Client: The target is a DUF2384 domain-containing protein from Xanthomonadaceae: MHVNEAPLIPSTRRDLAGPALKAFFNIAERWGLSAGQERRLLGNPGRSTYFRWKRDRAGAVSGDVLERISYLLGIYKALHILFPDDAQADGWVHRANTAPPFGGTSALARMLGGHVADLYVVREYLDAQRGWN

The starting minibinder is: MSKFEKIEKIIEEAAKNWKKDGEKKLDELAKLAKDIEKIALAVFIAEGIMANIGKLSEKDRKIFKKKLKKILKQ

Folding the sequences together gives this model.
Amino acid sequence: MHVNEAPLIPSTRRDLAGPALKAFFNIAERWGLSAGQERRLLGNPGRSTYFRWKRDRAGAVSGDVLERISYLLGIYKALHILFPDDAQADGWVHRANTAPPFGGTSALARMLGGHVADLYVVREYLDAQRGWN
Amino acid sequence: MSKFEKIEKIIEEAAKNWKKDGEKKLDELAKLAKDIEKIALAVFIAEGIMANIGKLSEKDRKIFKKKLKKILKQ
């Protein structure tokens, strides 16, 4: 479940930004994402901000960016629980999927839709798969 | 239980029961982490911090984060 009962205080958000950015760019590398795809997953930060984040693996992030990264971390985590083989787990986001959230496109295509809800839908789909074995 | 499910549970239990045995739980994680690929470990540690930090006092949060970051660097 999520932390809706207790919103993150600003000092906690600052403490999480570095680890979150580092983890995001590690995931992006594992998924083989382009700079444009990375920016879109992060909510389209300005180019100078994006390159500073990527270079430094640090910097201030908004609550929106942190929320997006949180969903992406959950997606990565669920995949590596569902798929013991790293190649299968890391390749999943690229594979065409006929399940209703994807309708024959890839999960990555859904995630690149630009809304936080797109990330949420993929996260929820994968969490449901964990519960069904 | 998968190694990733173990990591998830250890971090959650450490934060939930910090005063009882939280640091001991993170010492257990350190041992498990030696067998975990570094990129995957970074992801699960970062997510674990984000999901659980609110369960801890400000003082305990510093210790919790410090130990988890050390595990990632080992």

All structures and binding effects here are computed predictions, untested by experiment.

Is binding to the target predicted to be preserved in the E8Q candidate?

Consultant: No, it's predicted to be reduced. In the parent, Glu8 on binder helix 1 rests against target Lys77 and forms salt bridges with Lys77 and Arg130. Glutamine is similar in size but uncharged, so the lost attraction is a likely cause, although the candidate has no reliable bound model to inspect. The parent stays.

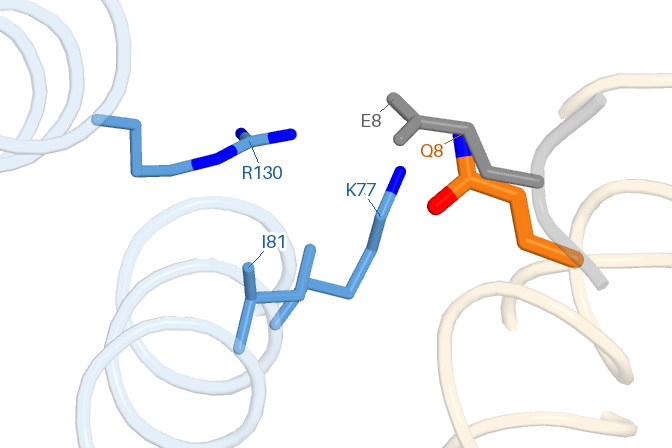
E8Q is shown with the old side chain in gray, the new one in orange, and target Lys77, Ile81 and Arg130 in blue. The close-ups each come from a single predicted structure, whose polar contacts are dashed; the text follows the consensus of the predictions, so the two can differ.

Client: I'm curious whether E47P is expected to hold the target more firmly than the parent does.

Consultant: No, less firmly, by prediction. Glu47 on binder helix 3 lies against target Leu73 and pairs with Lys77. Proline removes the charge and tends to disrupt a helix. Either could matter, but the candidate's placement is too uncertain to tell. Glu47 is kept.

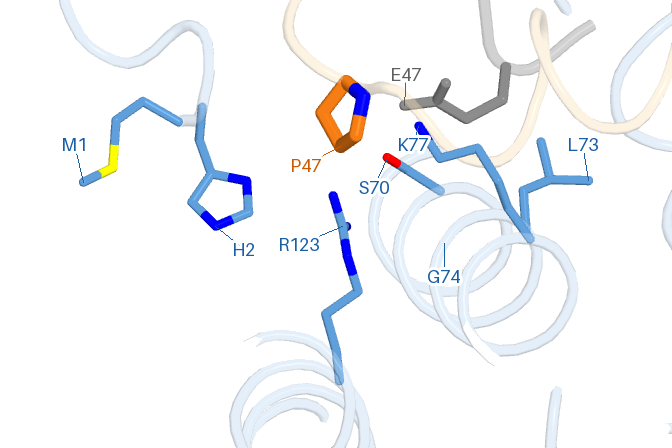
E47P is laid onto the parent's pose, with target residues including Leu73, Lys77 and Arg123.

Client: Quick sanity check on F4L: gain, loss, or wash?

Consultant: A predicted gain. Phe4 on binder helix 1 leans on target His80, and leucine does the same. A smaller, nonaromatic hydrophobic group may fit more comfortably, though the unchanged contact doesn't explain the difference. This candidate becomes the parent.

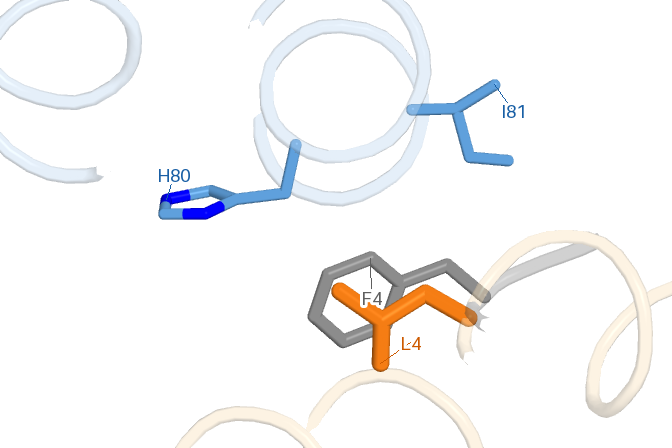
F4L is shown with target His80 and Ile81.

Client: What's the predicted effect of L4E on binding?

Consultant: Negative, and strongly so. The binder's Leu4 offers target His80 a nonpolar surface, while the glutamate version finds no dependable position on the target. The cost of partly burying a charge is a plausible reason. Leu4 stays.

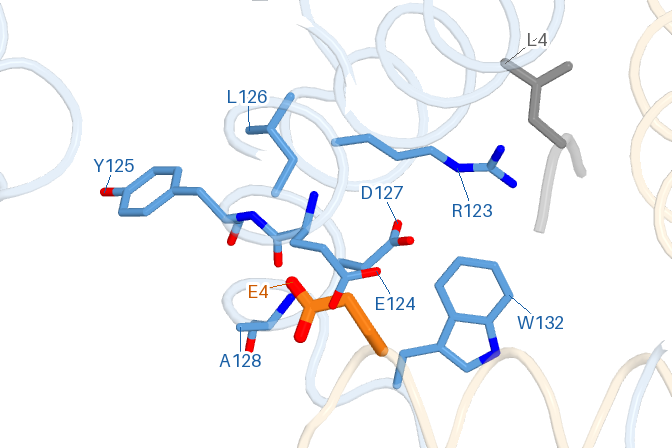
L4E is laid onto the parent's pose, with target residues including Arg123, Asp127 and Trp132.

Client: Does E47D preserve binding in the model?

Consultant: No, modeled binding is reduced. In this parent, Glu47 touches target Leu73 and Lys77 and forms salt bridges with Lys77 and Arg123. Aspartate keeps all but the Arg123 bridge, and binder Ala46 picks up contact with target Pro19. Since the charge is unchanged, the shorter reach probably matters. The swap is dropped.

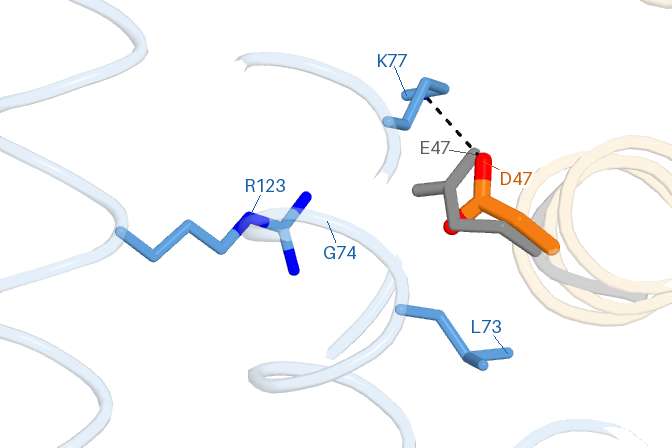
E47D is shown with target Leu73, Gly74, Lys77 and Arg123.

Client: I'd appreciate your insight on E5M/I39A. Is the target bound more firmly than with the parent?

Consultant: No, the prediction is less firmly. On binder helix 1, methionine keeps Glu5's contact with target Ile81. On helix 3, Ile39 nestles against target Asn26 and Arg30, whereas alanine only grazes Arg30. That lost packing is a reasonable suspect, but the swaps can't be judged separately. Neither is kept.

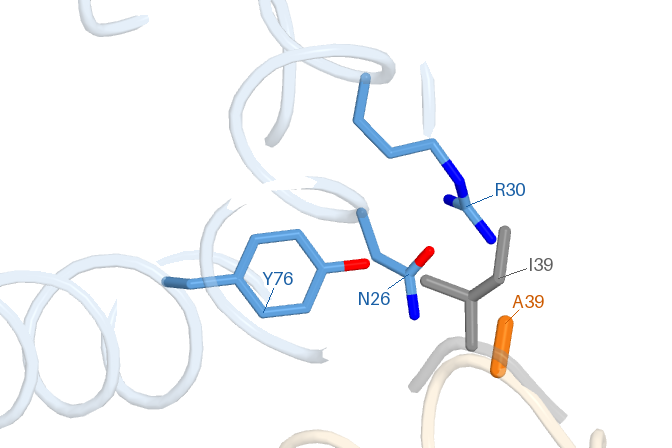
I39A is shown with target Asn26, Arg30 and Tyr76.

Client: And L4Y: gain, loss, or wash?

Consultant: A computed loss. Tyrosine meets target His80 just as the binder's Leu4 does, so the contacts offer no clear cause. With phenylalanine also trailing leucine, this spot seems to prefer a compact aliphatic side chain to a ring. The parent stands.

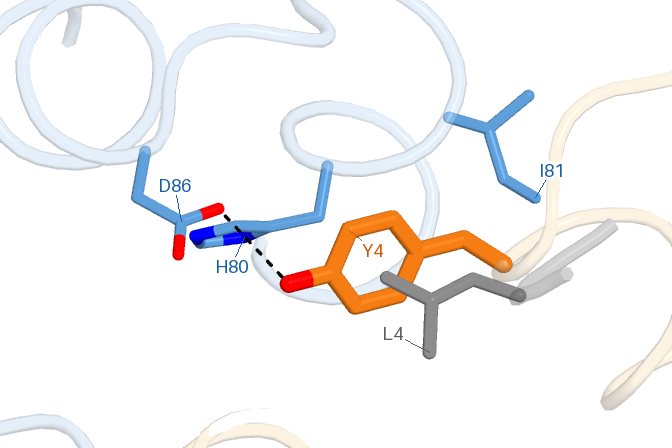
L4Y is shown with target His80, Ile81 and Asp86.

Client: What is E8R expected to do to binding?

Consultant: Negative, by a wide predicted margin. The binder's Glu8 pairs with target Lys77 and Arg130, and arginine would put a positive charge beside those positive groups. No trustworthy complex emerges, but repulsion would fit, given that merely neutralizing this position is already unfavorable. Glu8 stays.

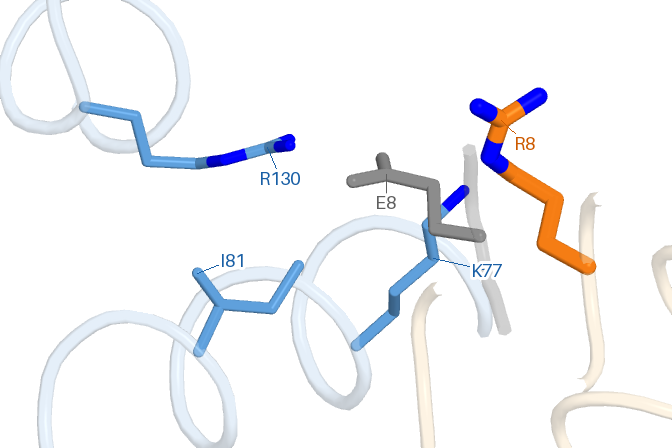
E8R is shown with target Lys77, Ile81 and Arg130.

Client: Is binding preserved in the A33S/E47S candidate?

Consultant: No, it's predicted to fall sharply. Ala33 on binder helix 2 has no lasting contact with the target. At position 47, serine lacks the length and charge that glutamate uses against target Leu73, Lys77 and Arg123. That looks the likelier cause, but the bound arrangement is unresolved and A33S may contribute. Both are discarded.

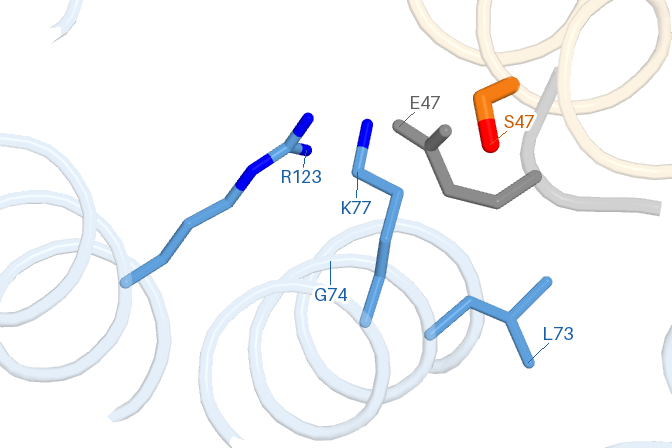
E47S is laid onto the parent's pose, with target Leu73, Gly74, Lys77 and Arg123.

Client: I wonder whether L4Q leaves the target more firmly bound than the parent does.

Consultant: No, far less firmly, according to the prediction. Glutamine replaces the binder's leucine next to target His80, and the candidate can't be placed with confidence. Glutamine is neutral yet fares badly, as glutamate does, which suggests that polarity itself is unwelcome here. Leu4 is retained.

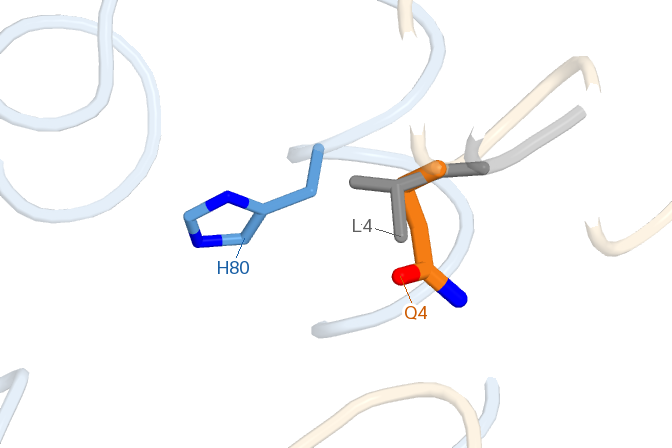
L4Q is laid onto the parent's pose, with target His80.

Client: Quick check on D35E/A46L: gain, loss, or wash?

Consultant: A large predicted gain. Position 35 on binder helix 2 has no steady target partner with either acid. Ala46 on helix 3 only brushes target Pro19, Ala23 and Leu73, while leucine sits snugly against Pro19. Elsewhere, binder Met50 gains contact with target Leu73, and binder Lys65 now touches and hydrogen-bonds to target Thr12.

Leucine plausibly fills nonpolar space that alanine leaves open, though a contribution from D35E can't be excluded. Both swaps join Leu4 in the new parent.

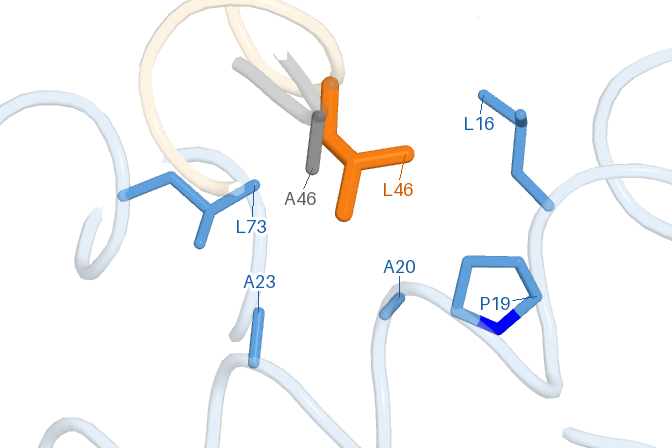
A46L is shown with target Leu16, Pro19, Ala20, Ala23 and Leu73.

Client: What's the modeled effect of E47S/A51L on binding?

Consultant: Negative, heavily. Both sit on binder helix 3. Serine gives up Glu47's packing against target Leu73 and Lys77, along with the Lys77 salt bridge. Ala51 skims target Val3, and leucine finds no stable partner. The binder also shifts, and its Lys65 no longer packs against target Thr12. This fits the earlier replacements of Glu47, though the added bulk at 51 could share the blame. The parent is unchanged.

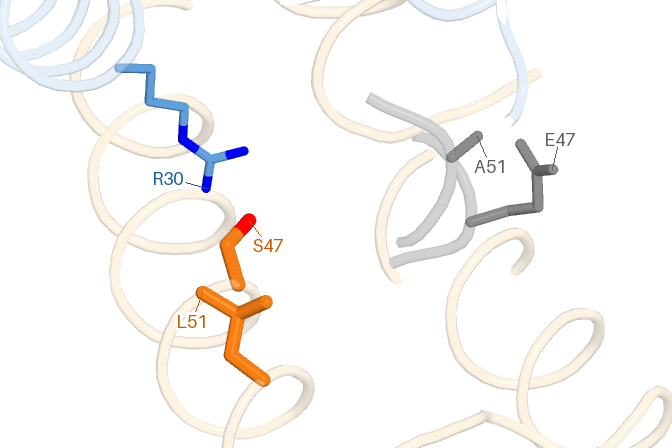
E47S/A51L is shown with target Arg30, with the parent laid onto the candidate's pose.

Client: Is binding preserved with I39A/I53G?

Consultant: No, predicted binding is greatly reduced. On binder helix 3, Ile39 lies against target Asn26 and Arg30, while Ile53 only just reaches target Thr12. Alanine would remove packing surface and glycine may loosen the helix. With both changed and no convincing bound model, their shares are unknown. Both isoleucines stay.

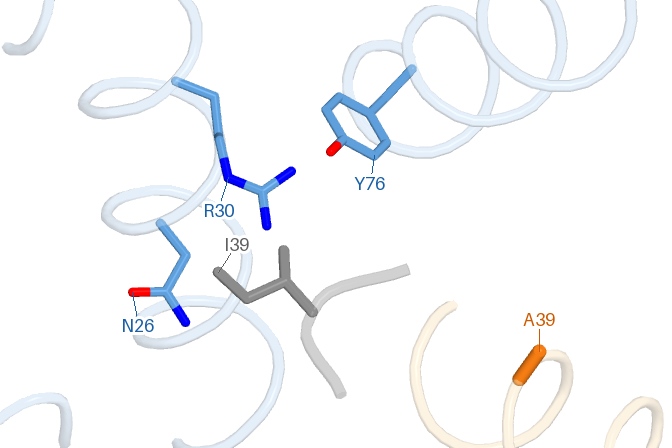
I39A is laid onto the parent's pose, with target Asn26, Arg30 and Tyr76.

Client: I'd value your view on whether F44M/I49W grips the target more firmly than the parent.

Consultant: No, much less firmly in the model. On binder helix 3, Phe44 spans target Lys77 and Ile81, but methionine keeps only Lys77. Tryptophan retains Ile49's contact with target Leu16 and adds Asp15. The binder moves, however, separating its Met50 from target Leu73 and its Lys65 from target Thr12. A bulky side chain may add a local contact while displacing others, though the loss of the Phe44 ring could matter as much. Neither swap carries forward.

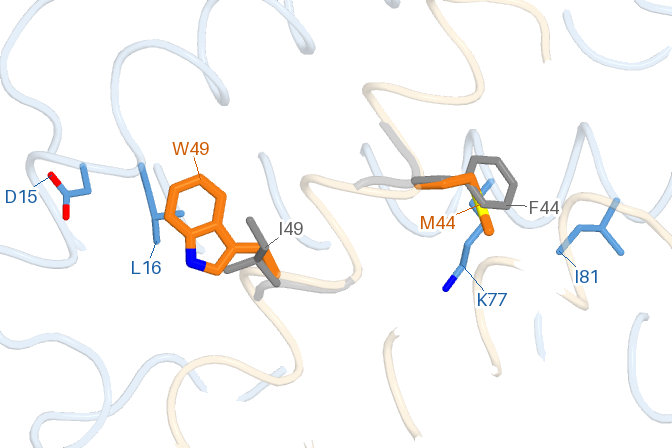
F44M/I49W is shown with target Asp15, Leu16, Lys77 and Ile81.

Client: Sanity check on E5N/E8Q: gain, loss, or wash?

Consultant: A large predicted loss. In this parent, Glu5 rests on target Ile81 and forms a salt bridge with Arg130, and asparagine hardly reaches either. Binder Gln8 still lies against target Lys77, but hydrogen bonds replace the salt bridges to Lys77 and Arg130. Neutral amides appear to be poor substitutes for acids facing this basic patch. Both glutamates stay.

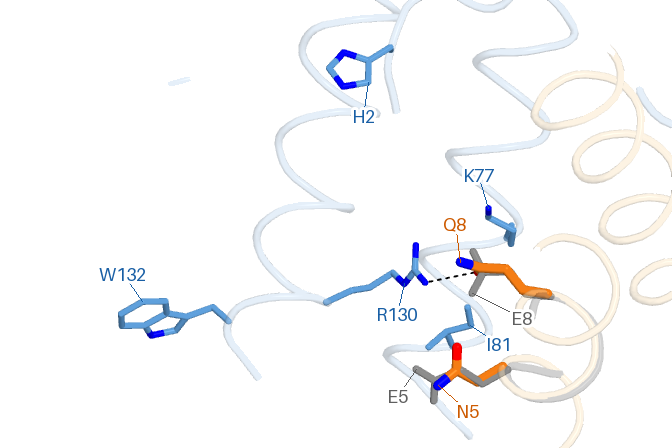
E5N/E8Q is shown with target residues including Lys77, Ile81 and Arg130.

Client: What's the expected effect of I10L/K69L on binding?

Consultant: Positive. Position 10 on binder helix 1 makes no persistent target contact before or after. On helix 4, Lys69 has only a glancing contact with target Asp15, whereas leucine settles against Leu16. Binder Lys65 also gains packing against target Asp15. Extending the hydrophobic cover over Leu16 is a plausible explanation, although I10L could help from within the binder. Both are kept.

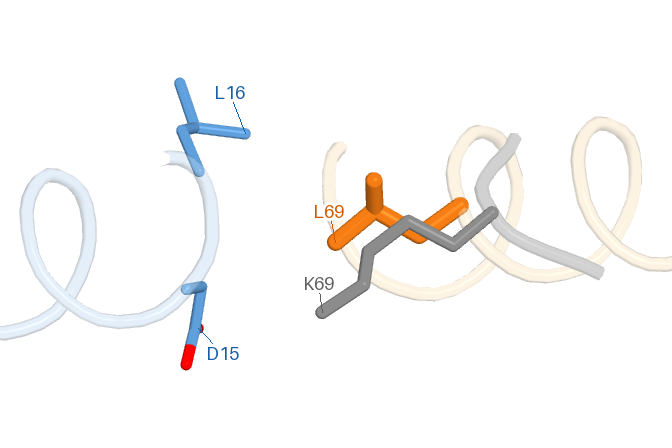
K69L is shown with target Asp15 and Leu16.

Client: Which design comes out best overall?

Consultant: The one carrying F4L/I10L/D35E/A46L/K69L. It is predicted to bind far better than the starting design, and its interface is modeled with confidence.

Its sequence is: MSKLEKIEKLIEEAAKNWKKDGEKKLDELAKLAKEIEKIALAVFILEGIMANIGKLSEKDRKIFKKKLLKILKQ

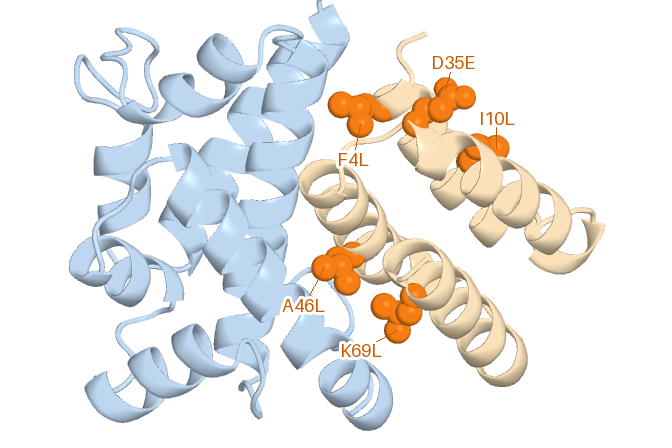
The final complex is shown with the target in pale blue, the binder in pale orange, and side chains that differ from the start as orange spheres.

Client: So what does this target want from a binder?

Consultant: The predictions favor hydrophobic packing bordered by matching charges. Binder Glu8 pairs with target Lys77 and Arg130, and binder Glu47 with Lys77, where a full-length acid seems preferable. Binder Glu37 pairs with target Arg30 and binder Lys65 with target Asp15, although no candidate probes those.

For packing, leucine is the best of the residues tried at binder position 4, against target His80. Helix 3 supplies most of the rest: Ile39 meets target Asn26, Arg30 and Tyr76, Val43 meets Ile27, Leu73, Tyr76 and Lys77, and Phe44 meets Lys77 and Ile81. Binder Leu46 covers target Pro19, while binder Ile49, Met50 and Leu69 gather around target Leu16. The support for Leu46 and Leu69 comes only from paired swaps.

The predictions disfavor polar or aromatic residues at binder position 4, neutralizing or reversing the charge at 8, and shortening Glu47 or replacing it with proline. More tentatively, since these come from pairs, they argue against replacing Glu5, trimming Ile39, giving up the Phe44 ring, or enlarging Ile49 to tryptophan.